The target was the DUF1573 domain-containing protein from Chryseobacterium.

Target sequence: MKTYICIFFLCLLSCKEEKITNKSRFNLKNSDEIYKKISKIPDNQLTKIEIPEFIDLDTINGDNKTVNITIRNKGNRNLTSLTIKPPCSCNEVSKYDSVMLPNTSQTFSVNMKFDKIGNFYQGITVYGSFYPYIKKIYVEGYRKK

Starting minibinder sequence: GSKIEEILKLLDEEENIEALADIFHIFSAVLIKEGKKDKEKVEKYIEILKKAKETYIEKIRKENPELAKEMEEVYKEAMKELEEIKNQ

In silico complex, binder last:
């Protein structure tokens, strides 16, 4: 019984399984590795960043949308340890550089997923060598169909 | 608002317990750094950290007792550092 059910529903659960596997593997044994490093960065090595606080997608159709995000290092020091965490491991993030020279920009994309018709409000978490080490980008809008 | 309030909002919003643990690590480090800048507020930061432990580590414990044990050590180390700052 369970074997056949698992086989038939694997496609429907692919995002769920990938999400669980990715989050478990990423955070299980080394959950504090990146954050330990970031919190130990000396104040004289911190920079300043500019990122959007809100992204309004207005009205969309479909269960996903790729969002482009531009980050700028506004400071005089390298941005290091840049880490983009979408709200779900199923949200694909394009390749990006974890280090940015002063006064440079890069654009990356996140494929946001929406499982319900109606309003949505989701956060993308950004870690890096800026104080206080965390910022969130809120993506909002309405899924019509 | 203050940097501490900013991170408290992120702690309250986070539903993923591994991410919650990561944010708690950073929160503890920020409380210590702010306490070093303004010793008069260290008593307040100690109380904030105590409340954060009761709220967020217990939330982690419900899903991952092993991770909660690790976070208790983070809490203890941070509390020790804040107490040392207070007594200087």
């Amino acid at each position: 019984m369970k074997t056949y059910i698992c086989i038939f529903f694997l496609c429907l659960l692919s995002c769920k399984e990938e999400k669980i596997t990715n989050k478990s593997r990423f955070n299980l044994k080394n959950s504090d590795e990146i954050y330990k490093k970031i919190s130990k960065i000396p104040d004289n090595q911190l920079t300043k960043i500019e990122i959007p606080e809100f992204i309004d997608l207005d009205t969309i159709n479909g269960d996903n949308k790729t969002v482009n995000i531009t980050i700028r290092n506004k400071g005089n020091r390298n941005l290091t340890s840049l880490t983009i965490k979408p709200p779900c491991s199923c949200n694909e993030v394009s390749k990006y550089d974890s280090v940015m020279l002063p006064n440079t920009s890069q654009t990356f994309s996140v494929n946001m997923k929406f499982d319900k018709i109606g309003n949505f409000y989701q956060g993308i978490t950004v870690y890096g060598s800026f104080y206080p080490y965390i910022k969130k980008i809120y993506v909002e809008g309405y899924r019509k169909k | 608002g203050s940097k501490i309030e900013e991170i408290l909002k992120l702690l309250d919003e986070e539903e993923n317990i591994e991410a919650l643990a990561d944010i708690f690590h950073i929160f503890s480090a920020v409380l210590i750094k702010e306490g070093k800048k303004d010793k008069e507020k260290v008593e307040k930061y100690i109380e904030i950290l105590k409340k954060a432990k009761e709220t967020y580590i217990e939330k982690i414990r419900k899903e991952n007792p092993e991770l909660a044990k690790e976070m208790e050590e983070v809490y203890k180390e941070a509390m020790k550092e804040l107490e040392e700052i207070k007594n200087q």

Every structure and effect reported here came from a model that predicts and scores interfaces; none was measured.

## Mutant 1: I26W

I26W greatly reduced predicted binding. In the starting design, Ile26 on binder helix 2 lay against target Tyr35 and Tyr133. With tryptophan there, the binder could not be placed reliably, perhaps because the indole was too bulky for the space beside the two rings. The starting design was retained.

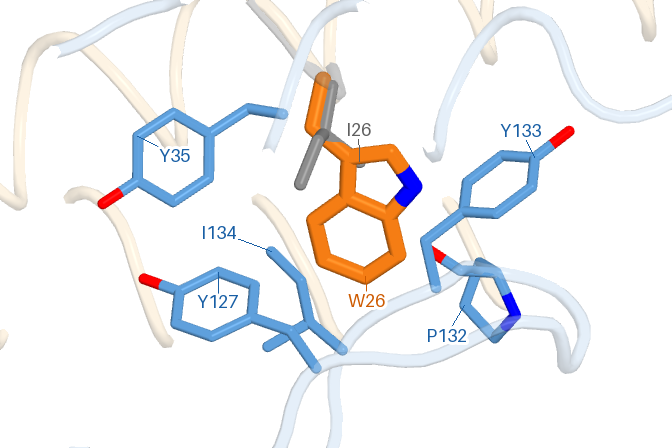
I26W laid onto the earlier pose, with the old side chain in gray, the new one in orange, and target residues including Tyr35, Tyr133 and Ile134 in blue. These views use one predicted model apiece and draw its polar contacts as dashes; the text counts only contacts that most of the models share.

## Mutant 2: E14K

E14K was predicted to be very harmful and was dropped. Glu14, in a binder loop, had formed a salt bridge with target Lys136. The mutant gave no dependable complex to inspect, but reversing the charge probably turned that attraction into repulsion between two lysines.

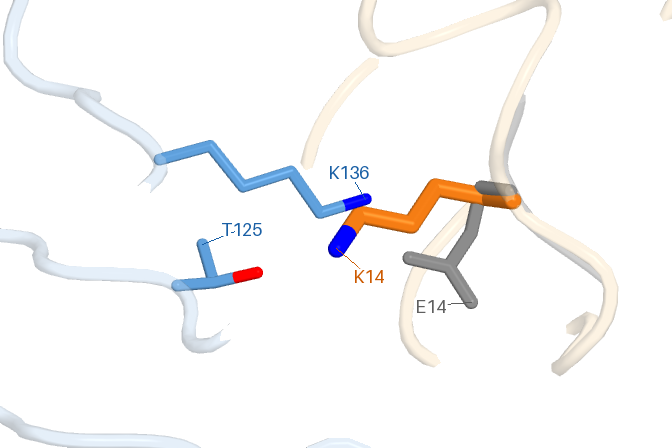
E14K overlaid on the earlier pose, near target Thr125 and Lys136.

## Mutant 3: E6K/I7L

Together, E6K/I7L sharply reduced predicted binding. Both positions were on binder helix 1, where Ile7 had rested on target Pro132 and Glu6 had only grazed it. The mutant's placement was uncertain, and the effect of the charge reversal could not be separated from that of leucine's different branching. Neither substitution was kept.

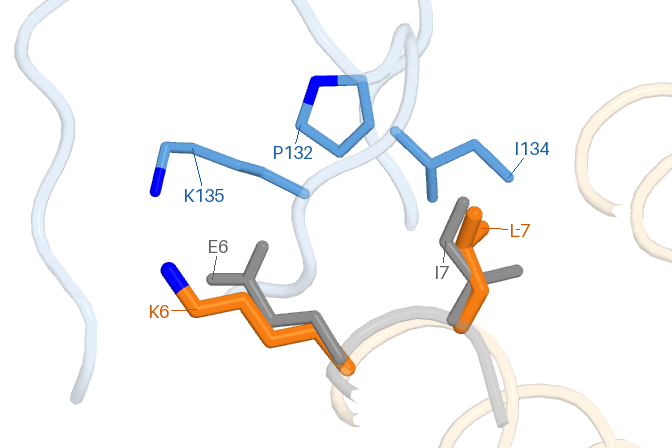
E6K/I7L superimposed on the earlier pose, with target Pro132, Ile134 and Lys135.

## Mutant 4: E13Y

With E13Y, predicted binding was reduced. Glu13 on binder helix 1 had made a salt bridge to target Lys136 and had both packed against and hydrogen-bonded to target Tyr138. Tyr13 held no consistent contact, suggesting that a neutral ring could not stand in for the carboxylate here. Contacts along helix 2 also changed, with binder Asp22 no longer lying against target Tyr35. Glu13 stayed.

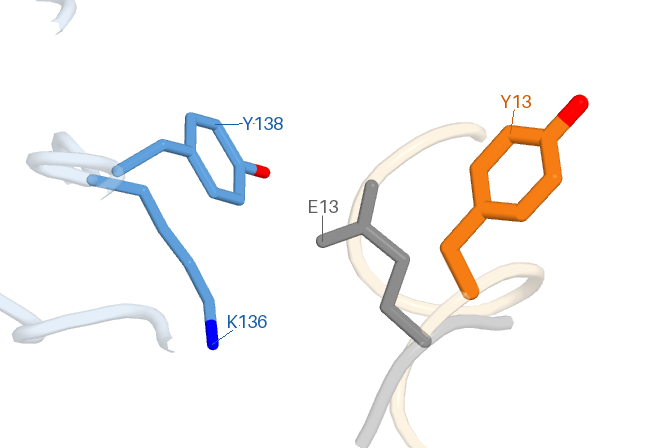
E13Y beside target Lys136 and Tyr138.

## Mutant 5: E6A

E6A was predicted to be highly harmful and was discarded. No reliable binding arrangement emerged. Binder Glu6 had made only a glancing contact with target Pro132, so the contacts did not explain a loss this large.

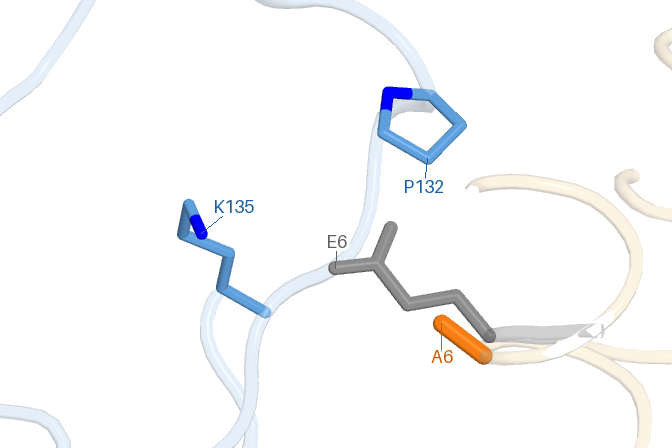
E6A laid onto the earlier pose, near target Pro132 and Lys135.

## Mutant 6: E14Q

E14Q reduced predicted binding. The salt bridge from binder Glu14 to target Lys136 dwindled to a faint contact, although glutamine is nearly the same size. Alongside E14K, this suggested that charge mattered at this loop position: negative fared best, neutral worse and positive much worse. The glutamate was retained.

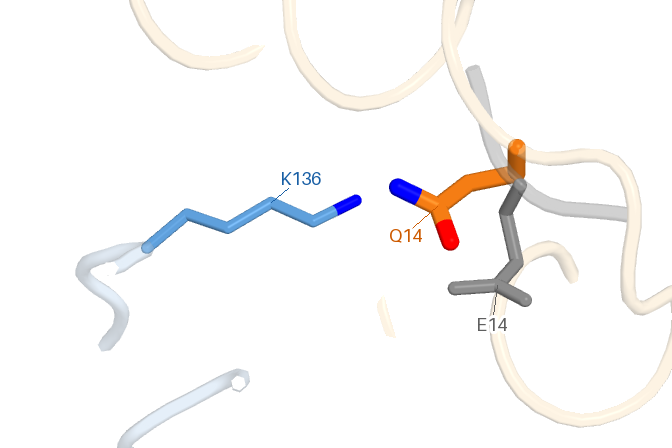
E14Q next to target Lys136.

## Mutant 7: I7R/D22Q

The pair I7R/D22Q strongly reduced predicted binding and was not carried forward. Binder Ile7 had packed against target Pro132, and Asp22 on helix 2 had hydrogen-bonded to target Tyr35. The mutant could not be positioned with confidence. Putting a charge into a nonpolar contact, altering the hydrogen-bond partner, or both could have been responsible.

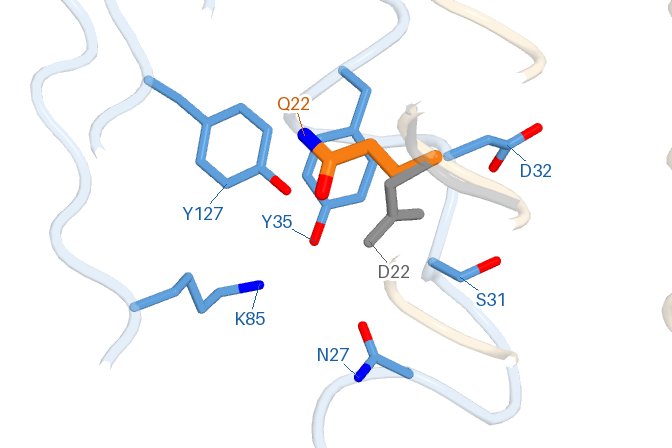
D22Q overlaid on the earlier pose, among target Ser31, Asp32, Tyr35 and Lys85.

## Mutant 8: A19L

A19L left predicted binding essentially unchanged. Ala19 on binder helix 2 had just reached target Tyr127. Leucine also brushed target Lys85, Pro86, Pro87 and Thr125, but settled firmly against none, and binder Glu13 lost its salt bridge to target Lys136. The extra nonpolar surface apparently brought no net benefit, and the starting design remained the best design so far.

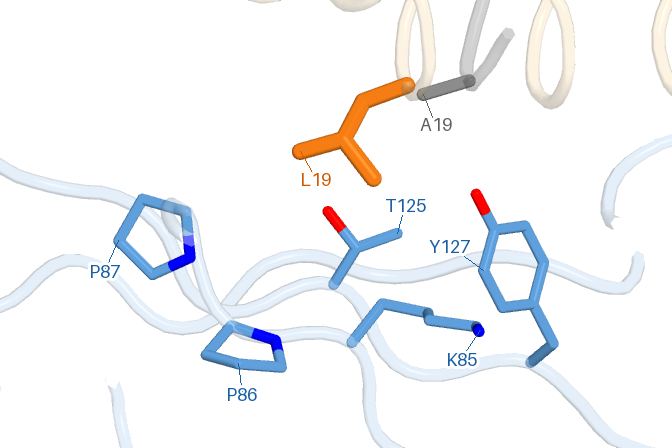
A19L with target Lys85, Pro86, Pro87, Thr125 and Tyr127.

## Mutant 9: I26L

I26L improved predicted binding. Whereas binder Ile26 had met target Tyr35 and Tyr133, Leu26 nestled against Ile38, Tyr127 and Ile134, and the binder shifted. Its Gly1 and Lys3 gained backbone hydrogen bonds to target Tyr131, and Lys3 paired with target Asp43. Meanwhile, binder Ile7 left target Pro132, and binder Glu13 lost its salt bridge and hydrogen bond.

Leucine has the volume of isoleucine but branches farther from the backbone, which may have let it reach this hydrophobic patch without the bulk of tryptophan. This mutant became the best design so far.

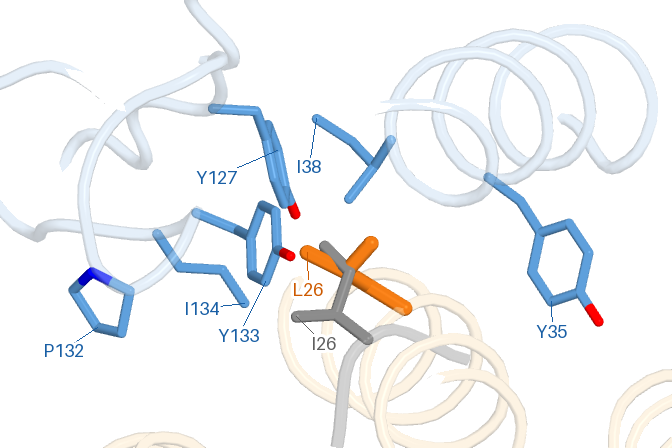
I26L among target Tyr35, Ile38, Tyr127, Tyr133 and Ile134.

## Mutant 10: K3L

Added to the I26L design, K3L was predicted to be harmless, with no clear gain. Like lysine, leucine at this helix 1 position lay against target Tyr131, Pro132 and Tyr133 and made a backbone hydrogen bond to Tyr131. The salt bridge to target Asp43 disappeared, which suggested that the charge was dispensable while the packing remained. K3L was not adopted.

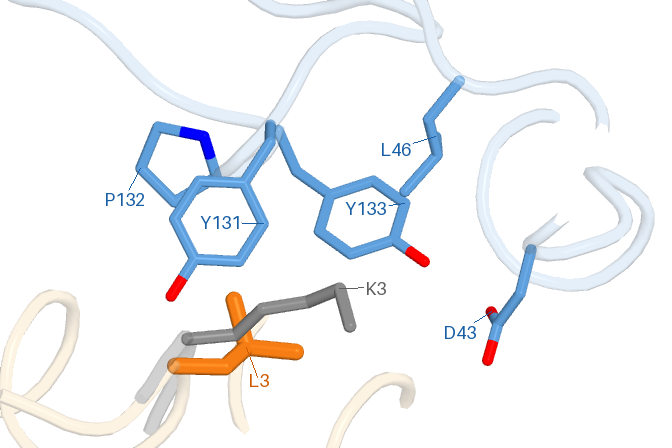
K3L near target Asp43, Tyr131, Pro132 and Tyr133.

## Mutant 11: E18Q

After E18Q, predicted binding was about the same. Glu18 on binder helix 2 had lain against target Arg25 and Phe26 and hydrogen-bonded to their backbone, whereas Gln18 only skimmed Phe26. Binder Asp22 also lost its hydrogen bond to target Ser31. These bonds may have contributed little, as is common where water competes for polar groups. The I26L design stood.

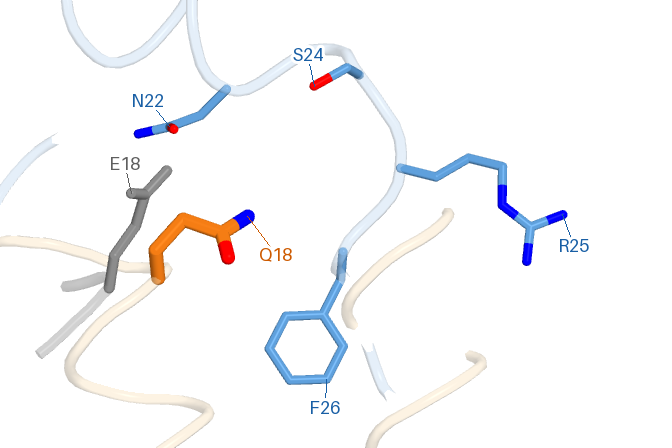
E18Q alongside target Asn22, Ser24, Arg25 and Phe26.

## Mutant 12: I7V/H25L

I7V/H25L was predicted to be severely harmful, and no trustworthy complex was obtained. Binder Ile7 had been resting on target Ile134, while His25 on helix 2 had hydrogen-bonded to target Ser31 and lain against Asp32 and Tyr35. Valine shortened a hydrophobic side chain, and leucine removed a polar one from a partly polar surface. Either might have caused the loss, and both were dropped.

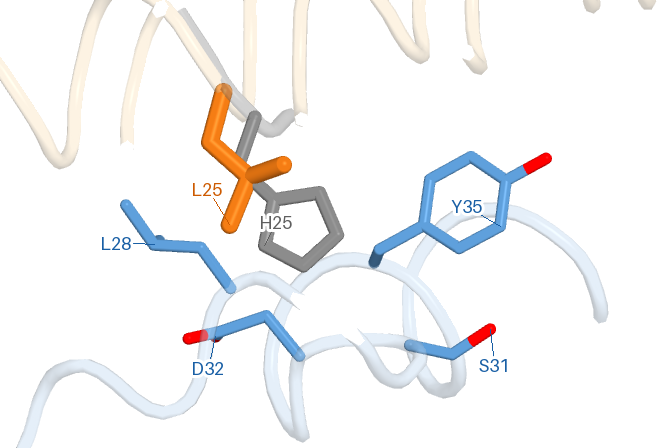
H25L with target Leu28, Ser31, Asp32 and Tyr35.

## Mutant 13: D22L

D22L reduced predicted binding. In the I26L design, binder Asp22 had a hydrogen bond to target Ser31 and a salt bridge to target Lys85. Leucine could form neither and instead pressed against target Phe26, Ser31, Ile34 and Tyr127. The binder moved, and its N-terminal residues lost their bonds to target Tyr131 and Asp43. The added packing apparently did not repay these losses, so Asp22 stayed.

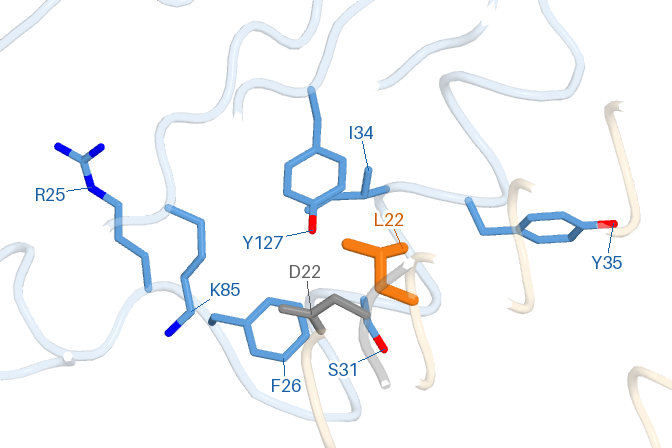
D22L surrounded by target Phe26, Ser31, Ile34, Lys85 and Tyr127.

## Mutant 14: K3P/N64D

K3P/N64D was predicted to be helpful. Binder Pro3 still lay against target Tyr131 and Tyr133 but lacked the lysine's salt bridge and backbone hydrogen bond. Binder Ser2 gained a backbone hydrogen bond to target Tyr131, while binder Glu6 lost its bond to that residue. Position 64, in a binder loop, had no lasting target contact before or after.

Proline is often well accommodated at the start of a helix and may have steadied this end, but neither substitution was tested alone. Both joined I26L in the best design so far.

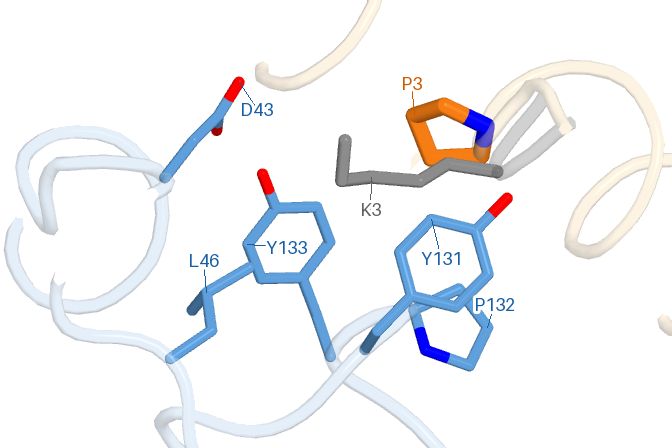
K3P beside target Asp43, Tyr131, Pro132 and Tyr133.

## Mutant 15: A29Y

With A29Y, predicted binding improved. Ala29 on binder helix 2 had packed only against target Tyr35. Tyrosine spread across Asp32, Tyr35 and Lys36 of the target helix and hydrogen-bonded to Asp32, as binder His25 now also did. Some contacts with target Arg25, Phe26 and Ser31 were lost. A broad ring with a polar tip probably suited this mixed aromatic and charged surface, and A29Y was added to the best design so far.

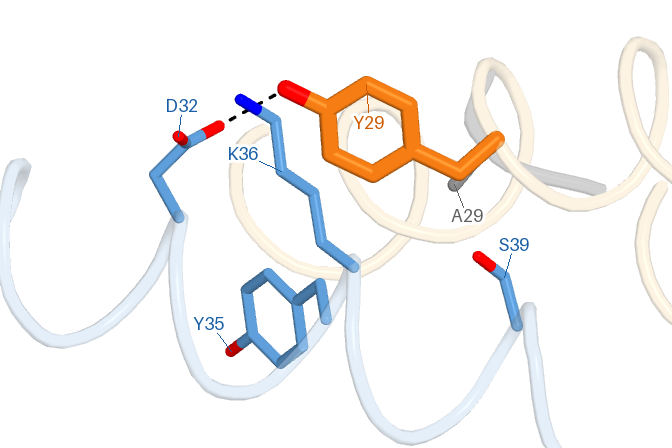
A29Y with target Asp32, Tyr35, Lys36 and Ser39.

## Mutant 16: D22W

D22W greatly reduced predicted binding and was rejected. In the best design so far, binder Asp22 hydrogen-bonded to target Tyr35 and lay against its ring. Tryptophan made a backbone hydrogen bond with Tyr35 and also reached target Phe26, Ser31, Ile34 and Lys85, but binder Leu26 lost touch with target Ile38. The large ring may have gained its contacts at the expense of the neighboring hydrophobic fit.

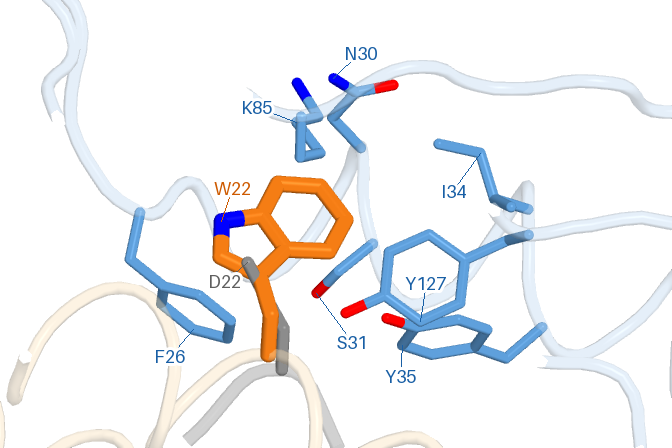
D22W among target Phe26, Ser31, Ile34, Tyr35 and Lys85.

## Mutant 17: D22E/H25K

The combination D22E/H25K was predicted to be harmful. Binder Glu22 preserved the contacts with target Tyr35, and Lys25 traded the histidine's hydrogen bond to target Asp32 for a salt bridge, adding hydrogen bonds to target Ser31 and the Leu28 backbone. However, binder Leu26 came away from target Ile38, and binder Ile7 from target Ile134. The lost packing may have outweighed the polar gains, though neither substitution could be singled out. Neither was kept.

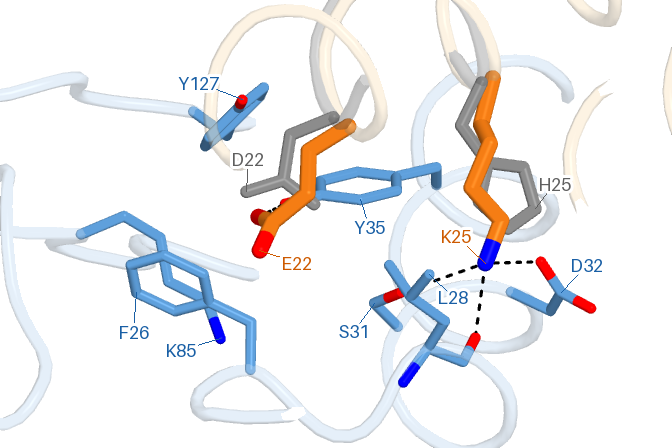
D22E/H25K near target Leu28, Ser31, Asp32 and Tyr35.

## Mutant 18: A19Y/D22Y

A19Y/D22Y reduced predicted binding by a wide margin. Binder Ala19 had lightly touched target Thr125, Tyr127 and Lys136, whereas Tyr19 met Leu10 of the target. Binder Tyr22 lay against target Phe26, Asp32 and Tyr35 without the aspartate's hydrogen bond. The binder shifted, and its Ser2, Pro3 and Ile7 lost contacts with target Tyr131, Tyr133 and Ile134, respectively. The added bulk may have forced this rearrangement, and both substitutions were discarded.

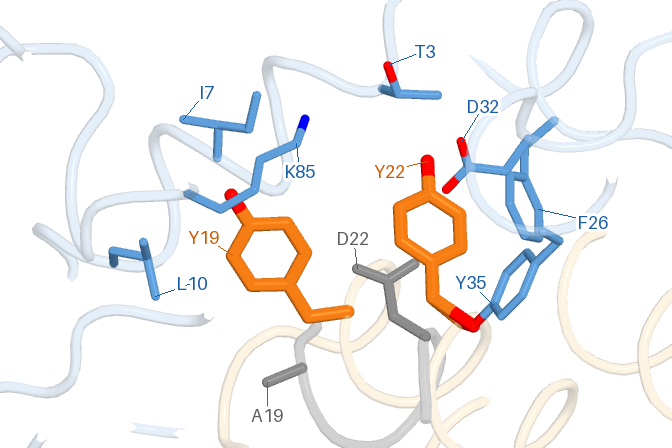
A19Y/D22Y with target Leu10, Phe26, Asp32 and Tyr35.

## The resulting design

The best design overall was mutant 15, carrying K3P/I26L/A29Y/N64D. Its predicted binding was greatly improved over the start, and its interface was modelled with confidence.

Final sequence: GSPIEEILKLLDEEENIEALADIFHLFSYVLIKEGKKDKEKVEKYIEILKKAKETYIEKIRKEDPELAKEMEEVYKEAMKELEEIKNQ

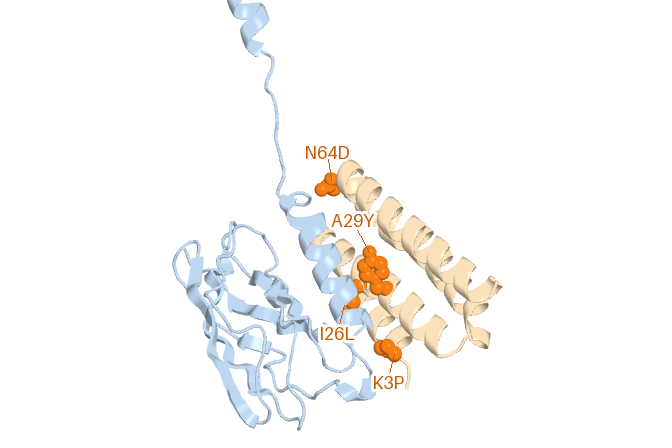
The whole final complex, with the target in pale blue, the binder in pale orange and the side chains that differ from the start as orange spheres.

## What the predictions favored

The predictions favored a binder with a closely fitted hydrophobic center. Leucine at binder position 26 lay against target Tyr35, Ile38, Tyr127 and Ile134, and did better than isoleucine, while tryptophan did far worse. Binder Ile7, Leu10 and Ile23 also gathered on target Ile134, and binder Val30 on target Tyr133, although none was varied alone.

Along the target helix, the preferred side chains combined packing with hydrogen bonding: binder Tyr29 and His25 to target Asp32, and the short, acidic binder Asp22 to target Tyr35. Against target Tyr131 and Tyr133, binder position 3 seemed to need no charge, and proline there was favored together with N64D. Binder position 14 did best with a negative charge facing target Lys136. Binder Lys33 and Lys37 likewise paired with target Asp43, but were not tested.

The predictions argued against neutralizing or reversing binder Glu14 and, in the starting design, against E6A and E13Y. Every mutant that put a larger residue at binder position 22 fared worse, although only leucine and tryptophan were tried alone. Extra contacts were not enough to improve predicted binding when the binder also lost its hold on target Ile38 or the stretch from Tyr131 to Ile134.